# Side-chain requirements of an antibody Fv against an enterococcal PTS subunit

Target sequence: MEKVVFIDRSTLAGSLIKIFARNIQMLSEDQISVTVLTPERLASYRFSQEKIVLVDPLLSLTDPMIHQTIPPRIKRLSFPAKHYSGMNTEGILELIQQA

Starting Fv: VH: EVKLEESGGGLVQPGGSMKLSCAASGFTFRDYDLDWVRQSPEKGLEWVAEIDDYNQGGAIHYAESVKGRFTVSRDDSKSSVYLQMNSLRAEDTGIYYCSGYDYFYWGQGTLVTVSA VL: QVVLTQSPGIMSASPGEKVTITCSASSSVLIVYWFQQKPGTSPKLWIYSTHYLRSGVPARFRGSGSGTSYSLTISRMEAEDAATYYCQQLNKTPWTFGGGTKLEIK

Computed backbone of the complex, before any changes:
């Protein structure tokens, strides 16, 4: 099981980030486990074997809360706009698998 | 195996109170939102409330028709979600389901009847 | 709130017949979920995010659509497909459901 973190700026139920997370888990048949965090919860999150962090495109990767909190060994990217706006779950799945 | 089991339904008079429980197993409970959805012949399926997972700060959302009367809560140490229902009305009658893992899993439902 | 209107409300189909159930949204949404419900049971997620089949759902099912117009199609009706089908939107709270389509076998 591969572990991945998504950072979600949205406080709304049913955010696109949450939908992506569950679709990835189901399409991967639970071979990928996705934890969705807000920036506030990121500060207390203990990273271990996470492969990648994908960040809501409305957040900046250079925000100190995001940049300084994620261990340097863990790859971090923004959700690609083309996949995010089009709800392209397969595109995100491929990105996770290739990381 | 993922399981959700609602309990606490029954007959109650208008203006009364009732608390529903949903016990869950088979997944890391604190990582998932939990929703209450009710079903009646008159209104069909109707979302009632949602409590976000721990990693989202446990934010709470209500349908407008229940706001101020219903309170959702969760106890992650017991893998349980609760719905406290106050000031019950006839239109609150229905089968109440708890649903998790973004609606992939549902309990069997518990019947709430609000009748004089 | 986003109103989902399902059509038809009730229909019958013979074995092997193609079935199409529609879900029309009052304003644009990105995706819908589809649920199957049989009498005396809770809803089961059948199709998620418009077109992904839940594990164990037969390949004869297909979901499609975008914007305000969505559909669930069964390429060849089977007796076990008789059920009520609901669509749901998760674009904007409240998370509304369609009124359901009761599909019967002839």
């Amino acid at each position: 099981m591969e572990k991945v973190v998504f950072i979600d700026r949205s406080t709304l139920a049913g955010s696109l980030i949450k939908i992506f997370a569950r679709n990835i888990q189901m399409l991967s048949e639970d071979q990928i486990s996705v934890t969705v965090l807000t920036p506030e919860r990121l500060a207390s999150y203990r990273f271990s074997q996470e492969k990648i962090v994908l960040v809501d495109p409305l957040l900046s990767l250079t925000d100190p809360m995001i940049h300084q909190t994620i261990p340097p060994r863990i790859k971090r990217l923004s959700f690609p706009a083309k996949h995010y706006s089009g709800m392209n779950t397969e595109g995100i799945l491929e990105l996770i698998q290739q990381a | 195996e993922v399981k959700l089991e609602e309990s606490g339904g029954g007959l109650v008079q208008p203006g009364g109170s009732m608390k529903l429980s949903c016990a869950a197993s088979g997944f890391t409970f604190r990582d998932y939102d939990l929703d209450w959805v009710r079903q009646s012949p008159e209104k069909g399926l109707e979302w009632v409330a949602e409590i976000d997972d721990y990693n989202q700060g446990g934010a709470i959302h209500y349908a407008e028709s229940v706001k101020g009367r219903f309170t959702v809560s969760r106890d992650d140490s017991k893998s349980s979600v609760y719905l406290q229902m106050n000031s019950l009305r006839a239109e609150d009658t229905g089968i109440y389901y708890c649903s998790g893992y973004d609606y992939f899993y549902w309990g069997q439902g518990t019947l709430v009847t609000v009748s004089a | 709130q986003v109103v989902l209107t399902q059509s038809p409300g009730i229909m019958s189909a013979s074995p092997g017949e193609k079935v199409t159930i529609t879900c029309s949204a009052s304003s644009s949404v990105l995706i819908v979920y589809w649920f199957q419900q049989k009498p005396g049971t809770s809803p089961k997620l059948w199709i998620y995010s418009t077109h992904y089949l839940r594990s164990g759902v037969p390949a004869r099912f297909r979901g499609s659509g975008s914007g305000t117009s969505y559909s669930l199609t069964i390429s060849r009706m089977e007796a076990e497909d008789a059920a009520t089908y609901y669509c749901q939107q998760l674009n904007k709270t409240p998370w509304t459901f369609g009124g359901g389509t009761k599909l019967e076998i002839k």

The target is subunit IIB of a PTS cellobiose transporter from an unclassified Enterococcus. The site centres on a helix bearing K18, I19, R22, N23 and M26, flanked by the T11–G14 loop and the V36–R41 segment. Numbering is sequential along each chain. Binder residues are labelled heavy or light, and unlabelled residues belong to the target.

All structures and binding outcomes here are computed, not measured. Each variant is made from, and compared with, the best design so far, called the incumbent.

## 1. Heavy Y101F

With heavy Y101F, the binder is predicted to hold the target far less firmly. This CDR-H3 tyrosine lies against R22 and M26 and hydrogen-bonds to Q25 and D30. Phenylalanine yields no reliable pose, suggesting that the starting interface depends on the hydroxyl.

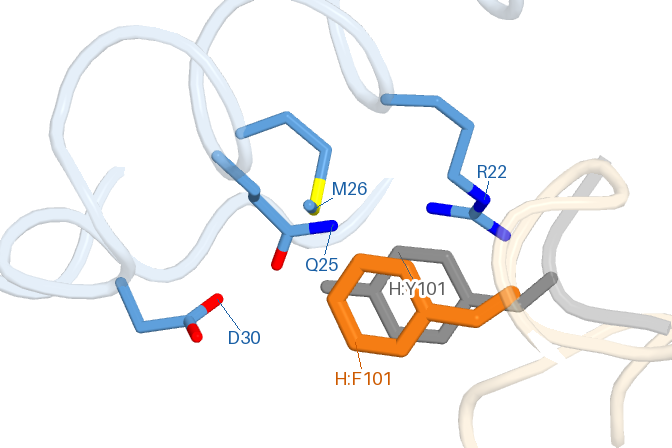
Heavy Y101F, with the old side chain gray, the new one orange, and target R22, Q25, M26 and D30 blue. In every panel, a dashed line is a polar contact in that particular model; the text goes by what most predictions agree on, which may be fewer bonds.

## 2. Heavy F104I

Against the incumbent, heavy F104I loses on predicted affinity. The CDR-H3 phenylalanine rests on M26, whereas the isoleucine variant cannot be placed confidently. A flat ring may suit methionine better than a branched chain does.

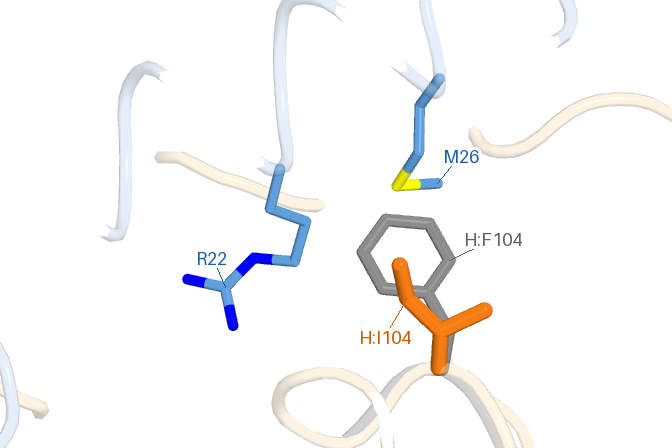
Heavy F104I beside target R22 and M26.

## 3. Heavy G57W

The computed effect of heavy G57W on binding is a large reduction. This CDR-H2 glycine only grazes R41, and tryptophan leaves the pose uncertain. The loop may need glycine's small size or backbone freedom.

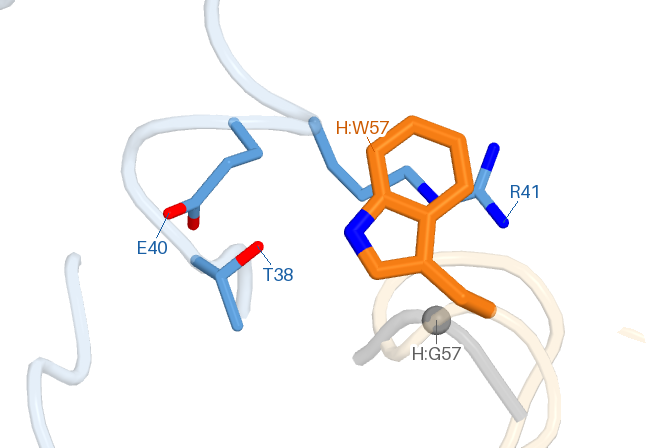
Heavy G57W, superposed on the earlier pose, with target T38, E40 and R41.

## 4. Heavy D102L

Heavy D102L greatly strengthens predicted binding and becomes the incumbent. The CDR-H3 aspartate forms a salt bridge with R22; leucine gives this up but stays against R22 and also reaches I19. Elsewhere, heavy E50 and heavy Q56 gain hydrogen bonds to the backbones of A13 and S10, respectively, and heavy Q56 meets T38. Covering the helix's nonpolar surface appears to be worth more here than pairing a charge.

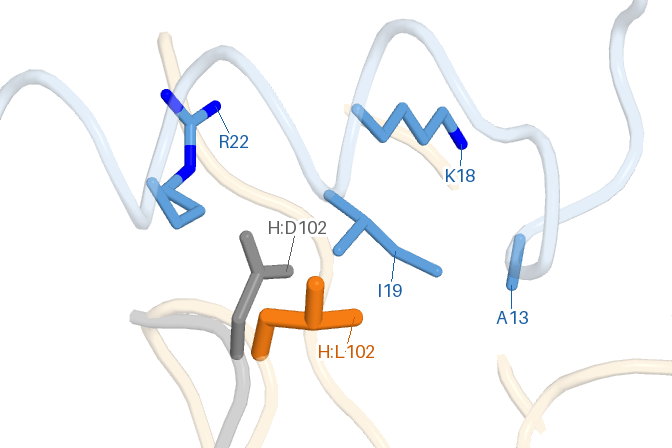
Heavy D102L among target A13, K18, I19 and R22.

## 5. Light L90Y

Light L90Y is about neutral for modelled binding and is not retained. The CDR-L3 leucine skims G14 and I19, while tyrosine packs against I19, as light I31 now does. Heavy E50 and heavy Q56 lose their bonds to the target backbone, which may cancel the added packing.

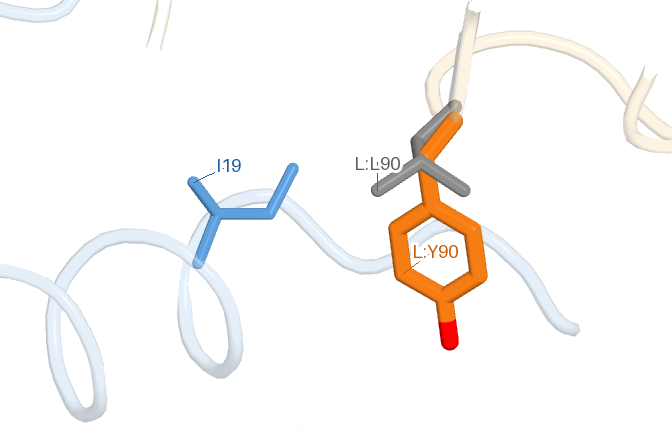
Light L90Y beside target I19.

## 6. Light Y48D

With light Y48D, the expected grip on the target is much weaker. This framework tyrosine covers N23 and M26, and aspartate gives no dependable pose. A short, charged side chain probably cannot replace the ring's broad surface against methionine.

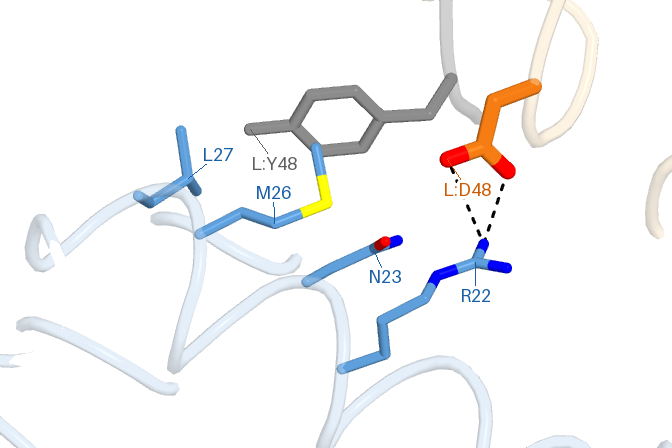
Light Y48D with target R22, N23, M26 and L27.

## 7. Heavy G57D

Heavy G57D loses to the incumbent on computed affinity. Aspartate turns a marginal contact with R41 into a salt bridge, but neighbouring heavy Q56 loses its hold on S10 and T38. The charge pair seems not to repay the disturbance to the loop.

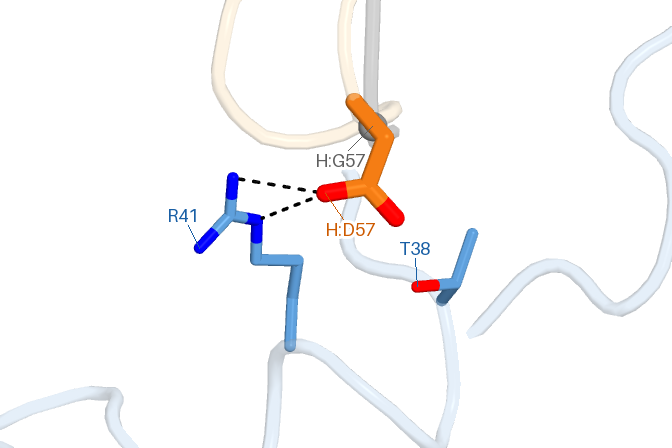
Heavy G57D beside target T38 and R41.

## 8. Light R54W

The predicted effect of light R54W is a reduction in binding. The CDR-L2 arginine hardly reaches M26, whereas tryptophan lies against it, and heavy F104 gains contact with R22. These added contacts do not explain the loss.

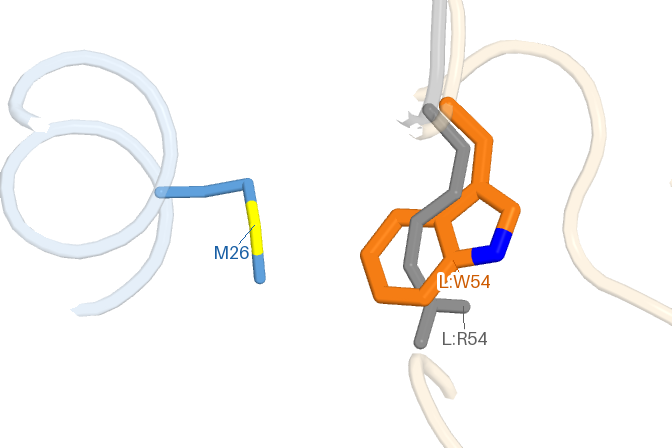
Light R54W beside target M26.

## 9. Heavy G57L

Heavy G57L weakens modelled binding. Leucine makes fuller contact than glycine, resting on T38 and R41, but heavy Q56 loses T38. Light Y33 gains a hydrogen bond to N23 while light Y52 loses one to E90. Filling this space may shift the interface without improving its fit.

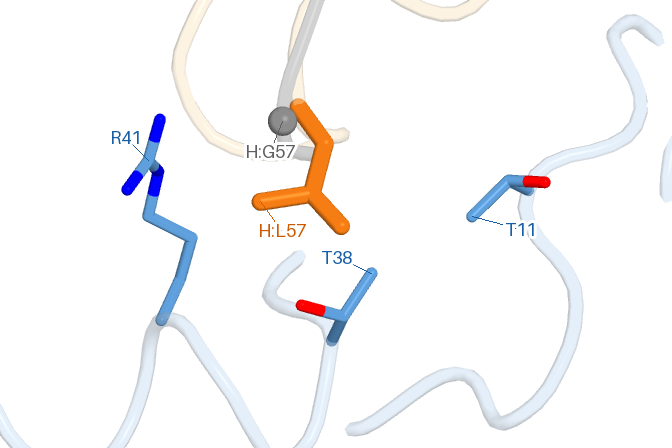
Heavy G57L with target T11, T38 and R41.

## 10. Heavy Y105K

Heavy Y105K is predicted to be roughly neutral, so the incumbent stands. The CDR-H3 tyrosine only brushes M26, and lysine makes no persistent target contact. Although heavy Q56 loses T38, the mutated position appears peripheral.

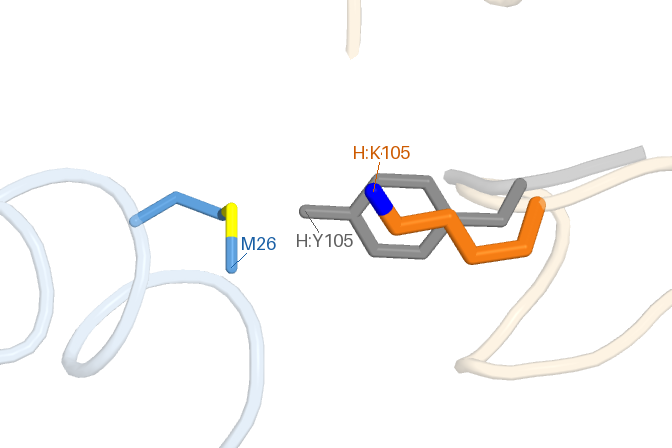
Heavy Y105K with target M26.

## 11. Heavy L102A

With heavy L102A, the binder is expected to hold the target far more weakly. Leucine spans I19 and R22, while alanine leaves no trustworthy pose. The earlier gain at this position therefore probably reflects leucine's nonpolar bulk, beyond the mere removal of a charge.

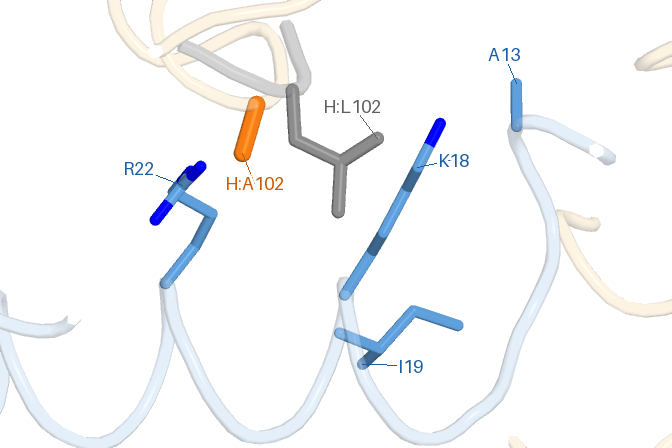
Heavy L102A, superposed on the earlier pose, with target A13, K18, I19 and R22.

## 12. Heavy D53P

Against the incumbent, heavy D53P loses heavily on predicted affinity. The CDR-H2 aspartate has only a glancing contact with V36, yet the proline variant cannot be placed reliably. Proline restricts the backbone and lacks an amide hydrogen, so it may distort the loop.

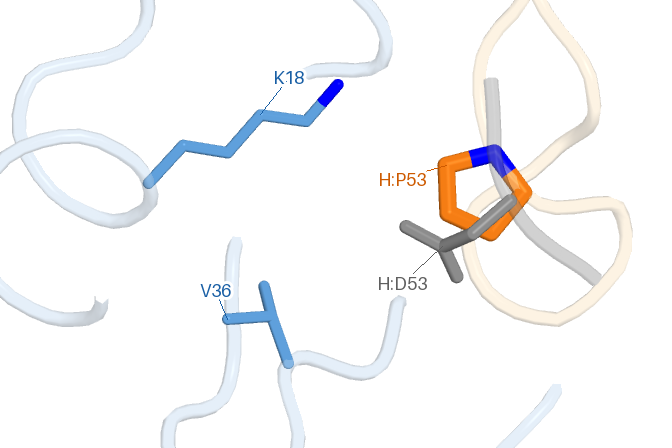
Heavy D53P, superposed on the earlier pose, with target K18 and V36.

## 13. Heavy Q56S

The computed effect of heavy Q56S is an improvement in binding, and the mutation is carried forward. The CDR-H2 glutamine hydrogen-bonds to D8, K18 and the S10 backbone and lies against K18, V36 and T38. Serine keeps the bond to K18. Light T93 gains contact with A13, while heavy E50 loses A13 and heavy H61 loses L12. The contacts alone do not explain the gain, though a shorter side chain may engage K18 at less conformational cost.

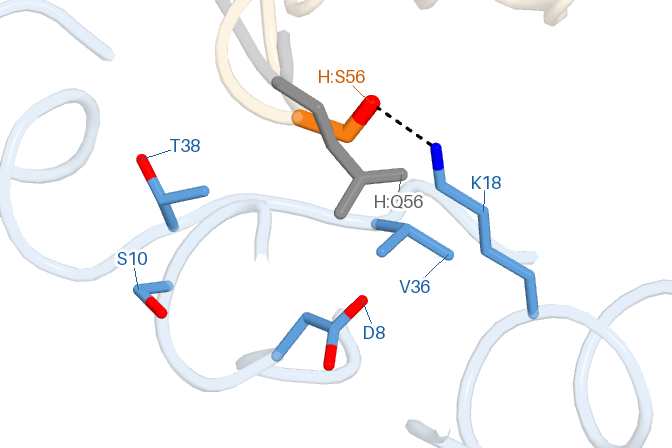
Heavy Q56S among target D8, S10, K18, V36 and T38.

## 14. Heavy G57A

Heavy G57A is predicted to destabilize binding. Glycine skims T38 and R41, and alanine skims only R41, although heavy D53 gains a salt bridge to K18. A penalty for even a methyl group suggests that the loop prefers a conformation most accessible to glycine.

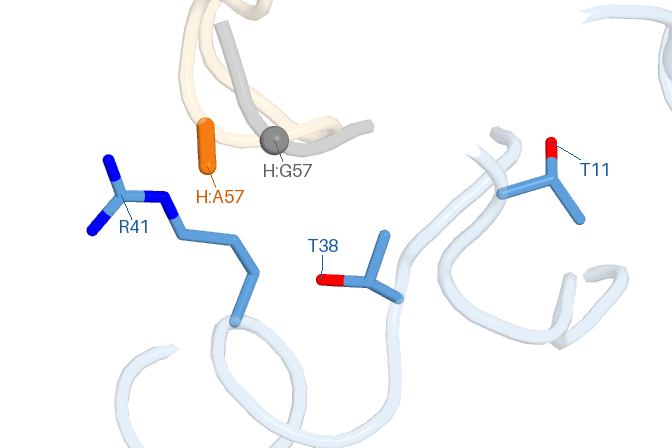
Heavy G57A with target T11, T38 and R41.

## 15. Heavy D33E

Heavy D33E strengthens predicted binding and gives a new incumbent. The CDR-H1 aspartate pairs with K18, whereas glutamate bridges to both K18 and R22 and rests against A13. Heavy E50 and heavy D52 also gain contact with A13, as light T93 loses it. The extra methylene plausibly lets the same charge reach both basic residues.

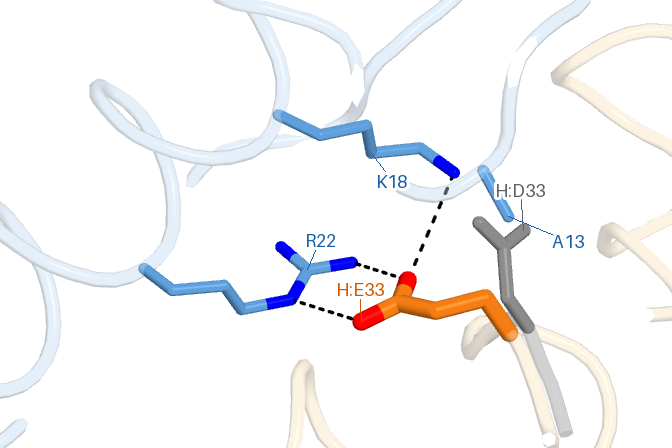
Heavy D33E among target A13, K18 and R22.

## 16. Heavy Y101F

With heavy Y101F, the binder is predicted to hold the target about as firmly as the incumbent, which stays. Phenylalanine loses the hydrogen bonds to Q25 and D30 but remains against R22, Q25 and M26. Light Y33 gains a bond to N23, and light Y48 reaches L27. The contrast with variant 1 suggests that the intervening mutations make the hydroxyl dispensable, though none can be credited individually.

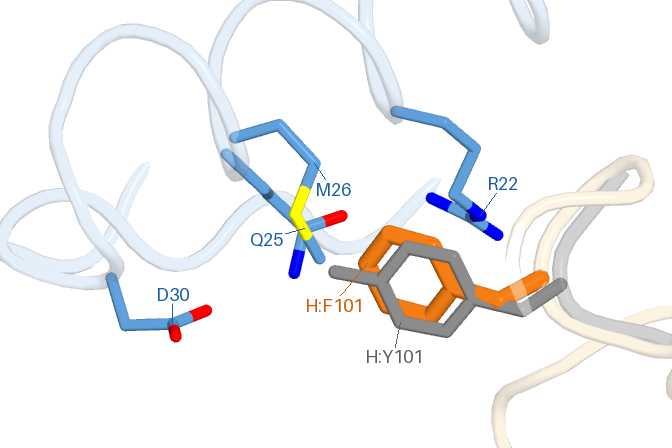
Heavy Y101F with target R22, Q25, M26 and D30.

## 17. Heavy G57D

Against this incumbent, heavy G57D again loses on predicted affinity. Like glycine, aspartate now only grazes T38 and R41. Heavy Y54 gains a hydrogen bond to R41, but heavy E33 loses its salt bridge to K18 and heavy S56 its bond to the V36 backbone. The cost seems to fall on the surrounding polar network.

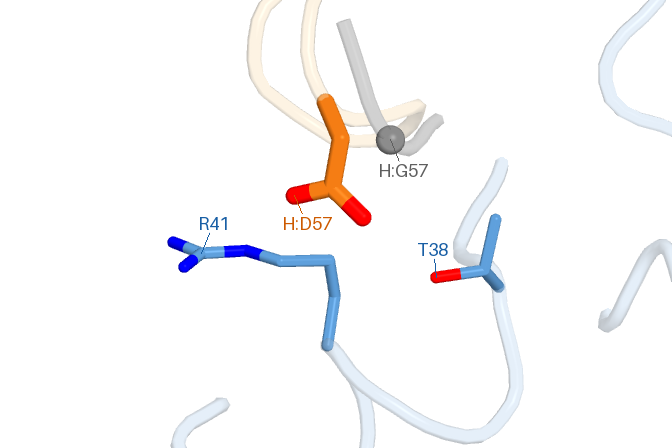
Heavy G57D beside target T38 and R41.

## The final design and what the target favors

The best design carries heavy D33E, heavy Q56S and heavy D102L. It has a confidently modelled interface and is predicted to bind far better than the starting Fv.

Final Fv: VH: EVKLEESGGGLVQPGGSMKLSCAASGFTFRDYELDWVRQSPEKGLEWVAEIDDYNSGGAIHYAESVKGRFTVSRDDSKSSVYLQMNSLRAEDTGIYYCSGYLYFYWGQGTLVTVSA VL: QVVLTQSPGIMSASPGEKVTITCSASSSVLIVYWFQQKPGTSPKLWIYSTHYLRSGVPARFRGSGSGTSYSLTISRMEAEDAATYYCQQLNKTPWTFGGGTKLEIK

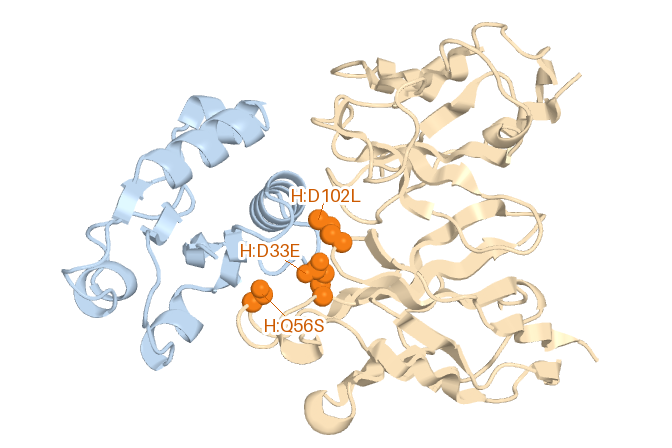
The final complex, with the target pale blue, the binder pale orange, and side chains that differ from the start as orange spheres.

Around K18, the predictions favor acidic and small polar side chains. Heavy D52, heavy D53 and heavy S56 engage the lysine, and glutamate at heavy 33 is long enough to reach R22 as well.

Along the helix, they favor nonpolar coverage: leucine at heavy 102 against I19 and R22, and aromatic rings at heavy 101, heavy 104 and light 48 around M26. Tyrosine is the safer ring at heavy 101, since the need for its hydroxyl depends on the background. Light 90 and heavy 105 tolerate the mutations tried.

The predictions disfavor replacing glycine at heavy 57, shortening heavy L102, and introducing proline at heavy 53, isoleucine at heavy 104, aspartate at light 48 or tryptophan at light 54. On this target, an added contact, even a salt bridge, does not by itself improve predicted binding.